Scientist: The target is a PTS EIIA type-4 domain-containing protein from a Gemmatimonadota bacterium.

Target sequence: MSDRGGVAPPTAGDRVASTVDAADQGRELPAPARGVVLAHGGLAEALVAAVRQIAGATHDALVAVSHDGEGREELCARAMSELRGPRSLLFTDLPSGGCHLAALIVTRQRPDVPVITGVNLPMLLDFVFNRRLEFDELVPRLAVKGQVAIAGNRPRPQLR

Starting minibinder: MTAEELLVEMADIFNELEKKGYSQERMDKAISLLEEVLEKAEESEEGKRVLDTVNEHIEWLRNA

Computed backbone of the complex, before any changes:
């Protein structure tokens, strides 16, 4: 049965051709995103190291950029230099301050790069396993994952 | 002023504050400087694009 080039359509070919094209176009995953963690002091390195310890080999998924006393121009240049590959995403520690402002400055030159602030370990763990999602889905997902991991209990009275 | 130039001014204010450490005196000075940035941002359509960012940074320092 080698008459695919003929005019008579095979029954199996009809179903496969119509469903595959629609599904592939609607569900194709982007290239995996690279995450750049921009944070004060040693926090970026510690977060990246913890993700690697918990999640395993993620060396190309995350990179740390520390802000530890350098000026704005040097910080922006270091952050910019790490926005590599087809897709990048910036994480910052605080929603205000030198790291976040540097991320905002850099992303004016790279409007394809989203910024997520308030980074925490649950957010980064979710990122490394979901970094092929589209940014319109990935970014709100990451924000939720970081937020829902934050909980606290009030002290309880001692009971007898 | 452009949005980028305003963000650069803000970044320079915060980098100085962060380098020297947060004290009430330094935070008050930073707020005063950010209020000047806010006035500049209100003067143009491009500057108005960063108004929320400027206000968020002022509020962050006021609540720190």
């Amino acid at each position: 049965m080698s008459d695919r080039g003929g005019v008579a359509p095979p029954t199996a070919g009809d179903r496969v051709a119509s469903t595959v094209d629609a599904a592939d176009q609607g569900r194709e995953l982007p290239a995996p995103a690279r995450g750049v963690v921009l944070a004060h002091g040693g926090l970026a390195e510690a977060l990246v190291a913890a993700v690697r310890q918990i999640a395993g080999a993620t060396h190309d998924a995350l990179v740390a950029v520390s802000h530890d006393g350098e000026g704005r121009e040097e910080l922006c240049a270091r952050a910019m230099s790490e926005l590599r590959g087809p897709r990048s995403l910036l994480f910052t520690d605080l929603p205000s301050g030198g790291c976040h402002l540097a991320a905002l400055i850099v992303t004016r030159q790279r409007p394809d790069v989203p910024v997520i602030t308030g980074v925490n370990l649950p957010m980064l763990l979710d990122f490394v396993f979901n970094r092929r999602l589209e940014f319109d889905e990935l970014v709100p997902r990451l924000a939720v994952k970081g937020q829902v991991a934050i909980a606290g209990n009030r002290p309880r009275p001692q009971l007898r | 002023m452009t949005a980028e130039e305003l963000l650069v001014e803000m970044a320079d204010i915060f980098n100085e504050l962060e380098k020297k450490g947060y004290s009430q005196e330094r935070m008050d000075k930073a707020i005063s400087l950010l209020e000047e940035v806010l006035e500049k941002a209100e003067e143009s359509e491009e500057g108005k694009r960063v108004l929320d960012t400027v206000n968020e940074h002022i509020e962050w320092l006021r609540n720190a």

Colleague: The structures and binding effects described here, however plausible, are computed rather than measured.

Scientist: What does H57Y do in the binder's helix 3? H57 lies against target S96 and L101 and hydrogen-bonds to the G97 backbone.

Colleague: It is predicted to weaken binding. Tyrosine keeps those contacts and adds a hydrogen bond to the target's P95 backbone, but binder F14 and N15 lose some packing. The larger ring may nudge helix 1 out of place.

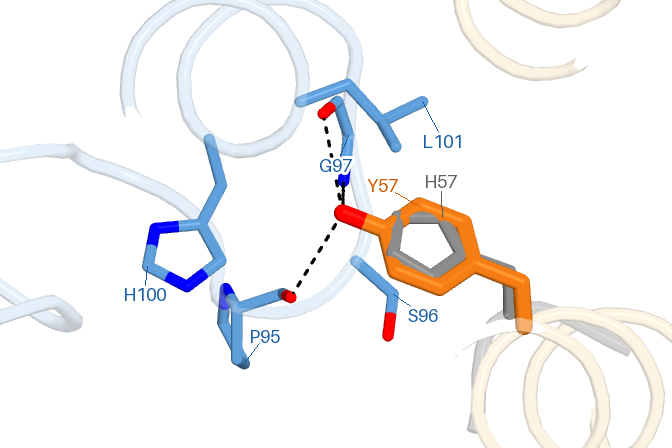
H57Y beside target P95, S96, G97 and L101, with the old side chain gray, the new one orange and target residues blue. The close-ups each come from a single predicted structure, whose polar contacts are dashed; a bond that most other predictions lack is treated as absent in the text.

Scientist: And F14Y+E46S? In helix 1, F14 touches target G97 and L101; in helix 3, E46 forms a salt bridge with target R108.

Colleague: This variant is predicted to bind far more weakly, with no reliable placement. Burying a hydroxyl or losing the bridge could be responsible.

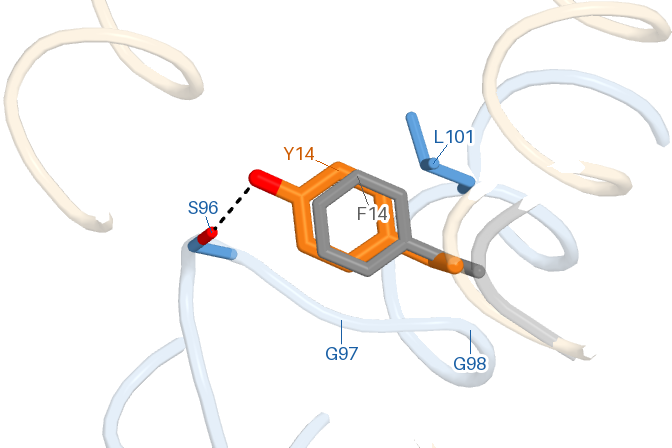
F14Y near target G97, G98 and L101.

Scientist: What about N15R+E18D in helix 1? Both original residues hydrogen-bond to target H67. N15 also touches target R72, while E18 bonds to H40 and the G98 backbone.

Colleague: The predicted effect is strongly negative, and the pose is uncertain. Arginine may repel R72, and aspartate may be too short to reach glutamate's partners.

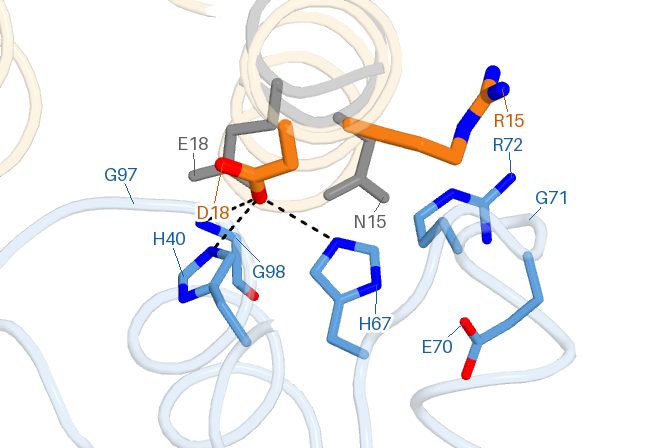
N15R+E18D with target H40, H67, R72 and G98.

Scientist: Suppose only that glutamate changes, as E18K?

Colleague: The modelled interface deteriorates sharply, leaving no convincing arrangement. Lysine reverses the charge and cannot accept hydrogen bonds, which probably dismantles the network around target H40 and G98.

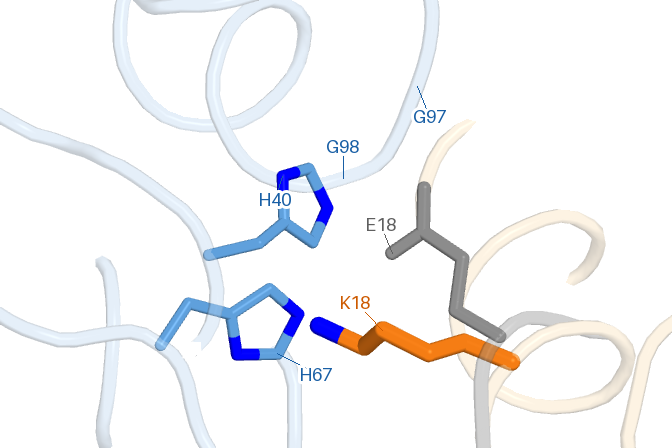
E18K laid onto the template's pose, near target H40, H67 and G98.

Scientist: Binder L7, in helix 1, rests against target L104, I105 and R108. How does L7Y fare?

Colleague: It is predicted to weaken binding greatly, and no dependable pose emerges. This largely nonpolar patch of target helix may suit leucine better than a bulky, polar-tipped ring.

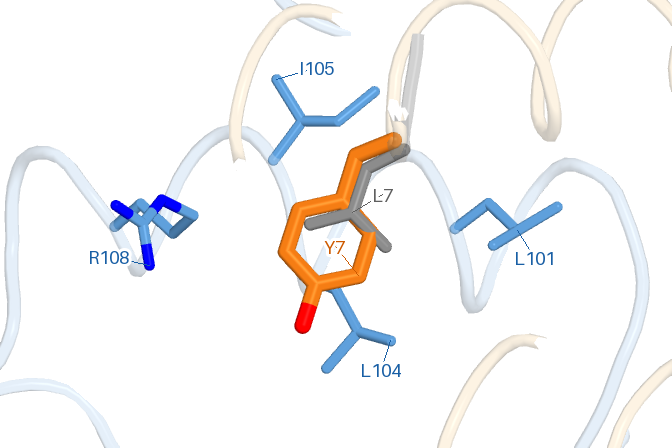
L7Y beside target L104, I105 and R108.

Scientist: What of D12E+H57M? Helix 1's D12 forms a salt bridge with target R72, and H57 meets the target loop at S96 and G97.

Colleague: The pair is predicted to bind much more weakly, without a trustworthy placement. Methionine cannot replace histidine's hydrogen bond, and the longer acid might compound that loss.

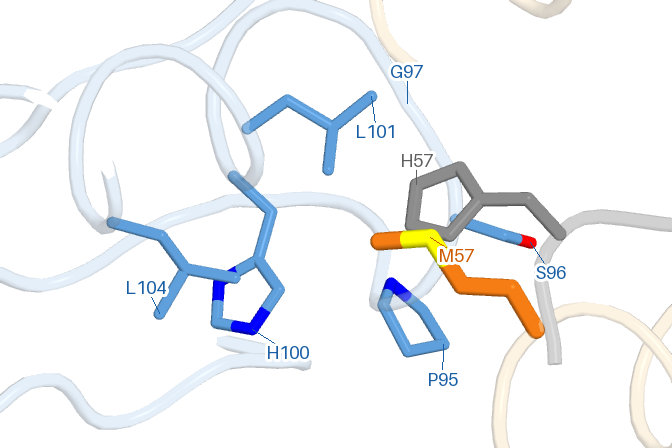
H57M near target S96, G97 and L101.

Scientist: In helix 3, W60 contacts target L94 and S96. What happens with W60F?

Colleague: It is predicted to strengthen binding, so this variant replaces the starting design as the template. Phenylalanine retains only the S96 contact. A smaller ring may fit more easily, though the contacts don't explain the gain.

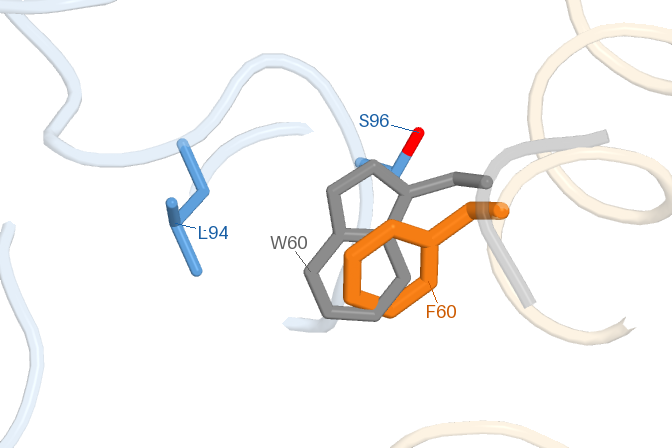
W60F with target L94 and S96.

Scientist: And V8I, where helix 1 meets target R72 and I105?

Colleague: Predicted binding is essentially unchanged, so the template keeps valine. Isoleucine touches the same residues, and its extra carbon apparently adds little.

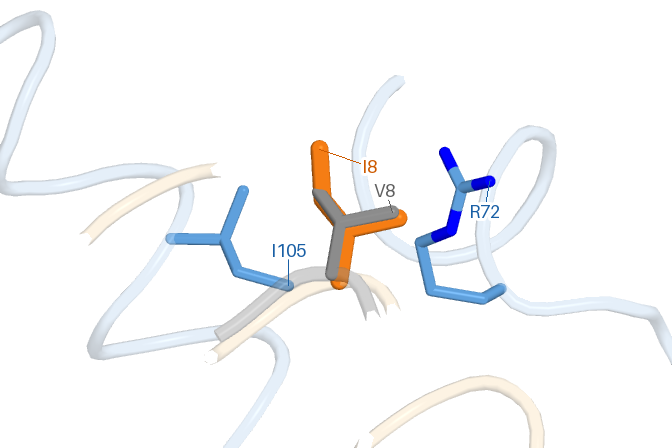
V8I beside target R72 and I105.

Scientist: What does H57M do alone, replacing the histidine bonded to target G97?

Colleague: The predicted effect is negative. Methionine still lies against target S96 and L101, and binder F14 gains contact with S96, but the G97 bond disappears, as does binder E18's bond to target H67. Packing seems a poor substitute for them.

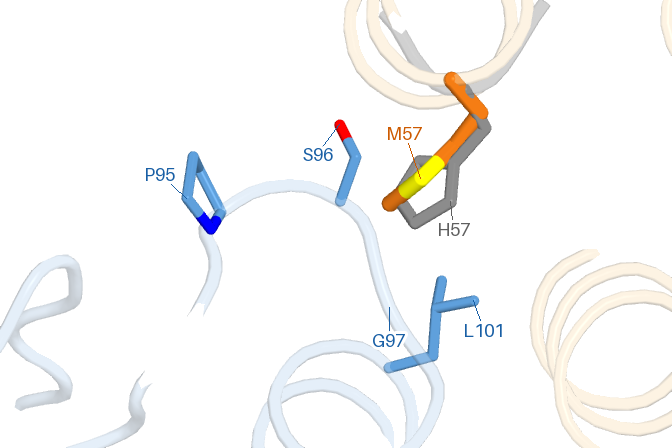
H57M with target P95, S96, G97 and L101.

Scientist: How about D12Y+H57Y, changing the partners of target R72 and G97?

Colleague: The modelled interface deteriorates severely, with no clear docking position. Losing the salt bridge probably adds to the cost of tyrosine at 57.

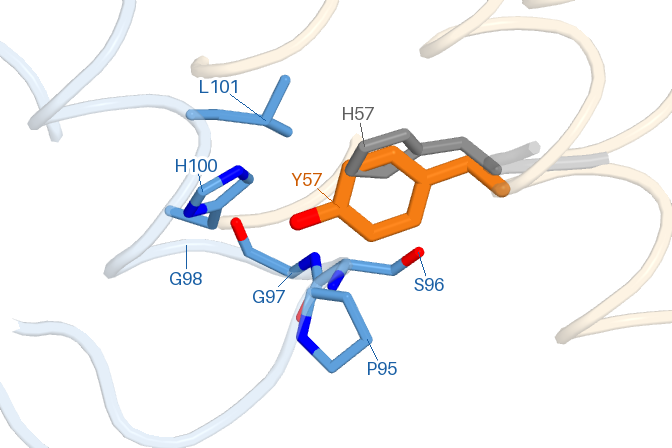
H57Y laid onto the template's pose, near target S96, G97 and L101.

Scientist: In the template's helix 1, E4 hydrogen-bonds to target Q109, near L7's patch. What about E4N+L7Y?

Colleague: That variant is predicted to bind more weakly. N4 only grazes target I105 and R108, while Y7 keeps leucine's partners. So tyrosine can be accommodated here, but its fit or the lost bond may carry a cost.

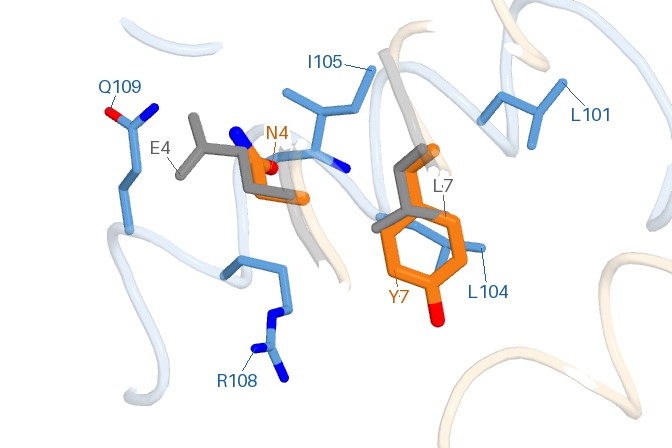
E4N+L7Y near target L104, I105, R108 and Q109.

Scientist: M10, also in helix 1, leans on target L101. Does M10I matter?

Colleague: It is predicted to weaken binding. Isoleucine still touches L101, so the contacts offer no explanation; perhaps flexible methionine fits better than a branched chain.

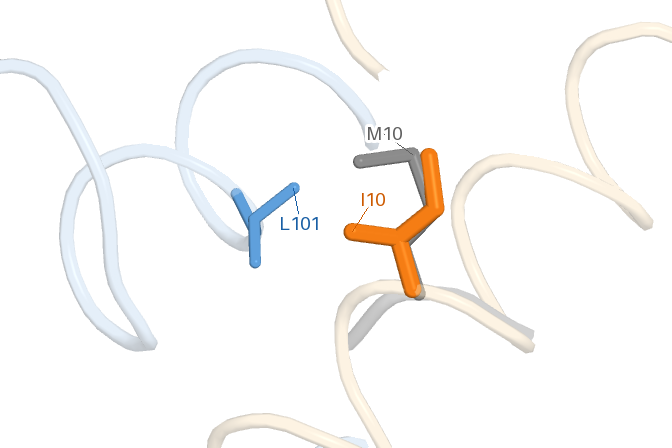
M10I beside target L101.

Scientist: And N15W+T53A? N15 lies against target R72, while helix 3's T53 just brushes target L101 and L104.

Colleague: The predicted effect is very negative, and the binder's position is unresolved. Tryptophan may crowd the area around R72, though T53A could contribute.

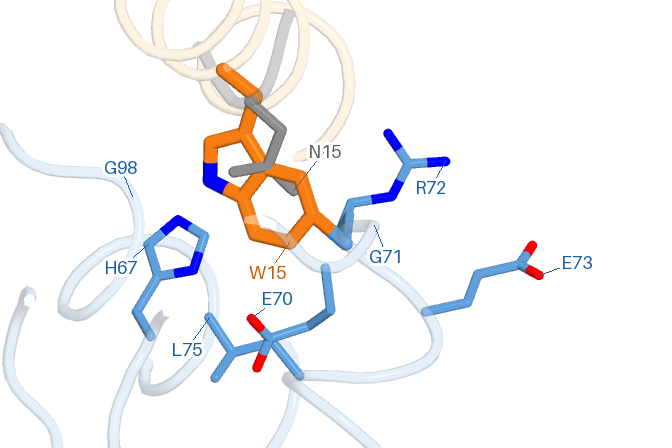
N15W among target H67, E70, G71 and R72.

Scientist: What about A11L+D12E in helix 1? A11 touches target R72 and L101, and D12 pairs with R72.

Colleague: Predicted binding stays about level, so neither is kept. L11 additionally reaches target G98, A102 and I105, and E12 preserves the bridge, but binder N15 loses its R72 contact. More contacts need not mean a better fit.

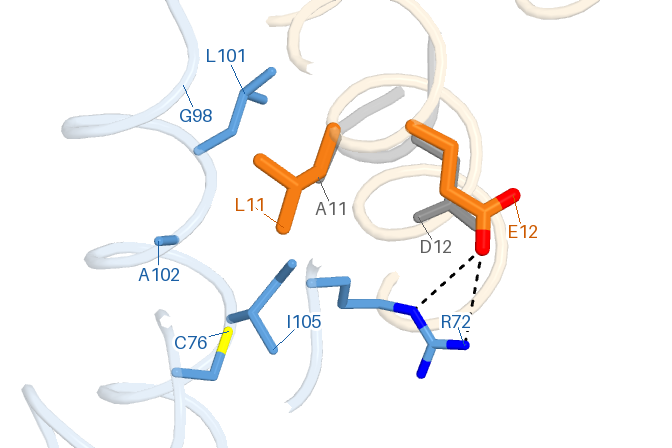
A11L+D12E with target R72, G98, L101, A102 and I105.

Scientist: How does V8M+V50I do? V8 sits against target R72 and I105; helix 3's V50 has no lasting target contact.

Colleague: The modelled interface improves, and both replacements join the template. M8 keeps valine's partners, and I50 makes no persistent contact. Binder N15 loses its R72 packing, but binder R49 no longer sits close to target R108. Reduced repulsion may help, though neither replacement can be credited alone.

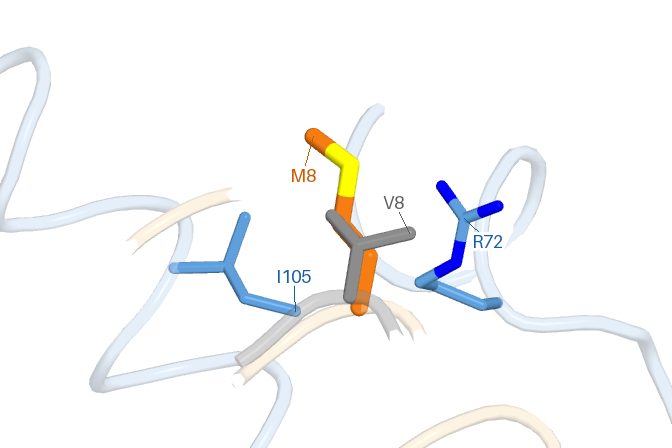
V8M beside target R72 and I105.

Scientist: And L7H+E56Y? L7 covers target L104, I105 and R108, while helix 3's E56 skims target S96.

Colleague: This is predicted to bind far more weakly, with no credible pose. Polar histidine probably suits leucine's patch poorly, although E56Y may share the blame.

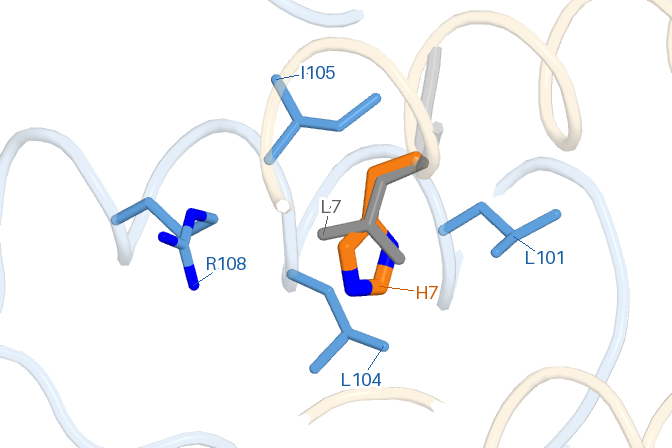
L7H laid onto the template's pose, near target L104, I105 and R108.

Scientist: What about K19R+R49E? Helix 1's K19 hardly reaches target G69, and helix 3's R49 has no stable target partner.

Colleague: The pair is predicted to strengthen binding greatly, and both enter the template. E49 forms a salt bridge with target R108, which binder A3 now also touches, while R19 remains marginal. The new bridge is the likelier cause, though no variant isolates it.

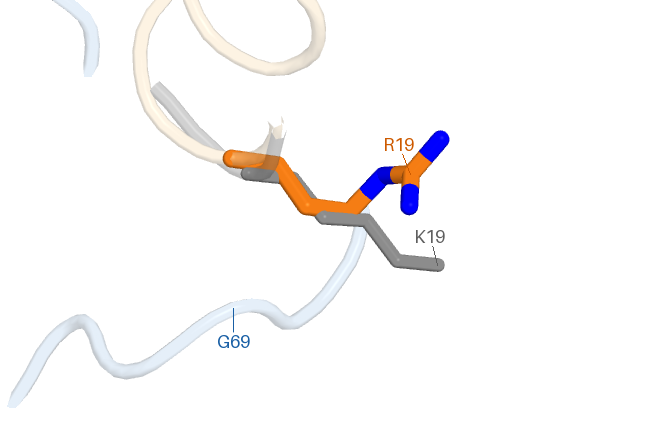
K19R near target G69.

Scientist: What happens with D12A+E18M? These acids engage target R72, and H40 and G98, respectively.

Colleague: The modelled interface deteriorates badly. A12 touches R72, and M18 lies along target H40, H67, D68 and G69, but nonpolar contact apparently cannot replace the salt bridge and hydrogen bonds.

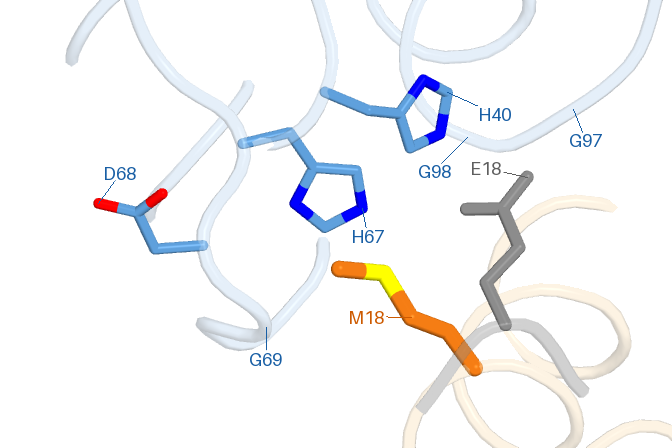
E18M with target H40, H67, D68 and G69.

Scientist: And E18A+H57M, at the residues bonded to target H40 and the G97 and G98 backbone?

Colleague: The predicted effect is strongly negative. A18 has no consistent contact, and M57 keeps only its packing against target S96 and L101. H57M alone costs less on an earlier template, suggesting that losing E18 matters too.

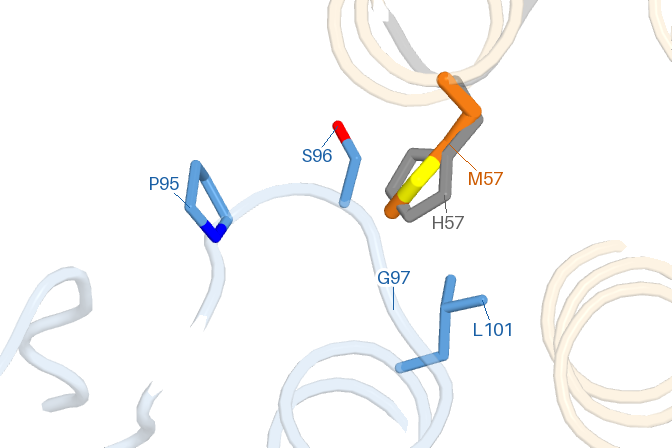
H57M beside target S96, G97 and L101.

Scientist: Which design comes out best overall?

Colleague: The one carrying V8M+K19R+R49E+V50I+W60F. It is predicted to bind far more tightly than the start, with a confidently modelled interface.

Final sequence: MTAEELLMEMADIFNELERKGYSQERMDKAISLLEEVLEKAEESEEGKEILDTVNEHIEFLRNA

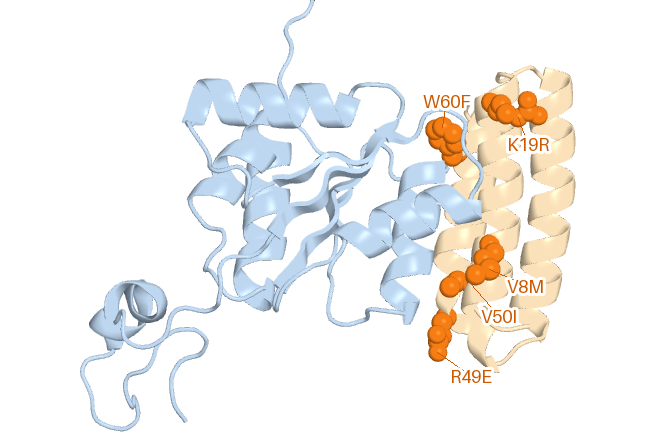
The final complex, with the target pale blue, the binder pale orange and side chains that differ from the start as orange spheres.

Scientist: So what does this target want from a binder?

Colleague: The predictions favor a nonpolar face on helix 1, with L7, M8, M10 and F14 covering target L101, L104 and I105. Around it, they favor acids facing the target's arginines: D12 for R72, and E46 and E49 for R108. Binder E18 and H57 supply hydrogen bonds to target H40 and the loop backbone at G97 and G98, and phenylalanine is preferred over tryptophan at 60.

They argue against replacing E18 or H57, putting polar rings at 7 or isoleucine at 10. On the less direct evidence of paired replacements, they also disfavor bulky residues at 15 and losing the acid at 12 or 46.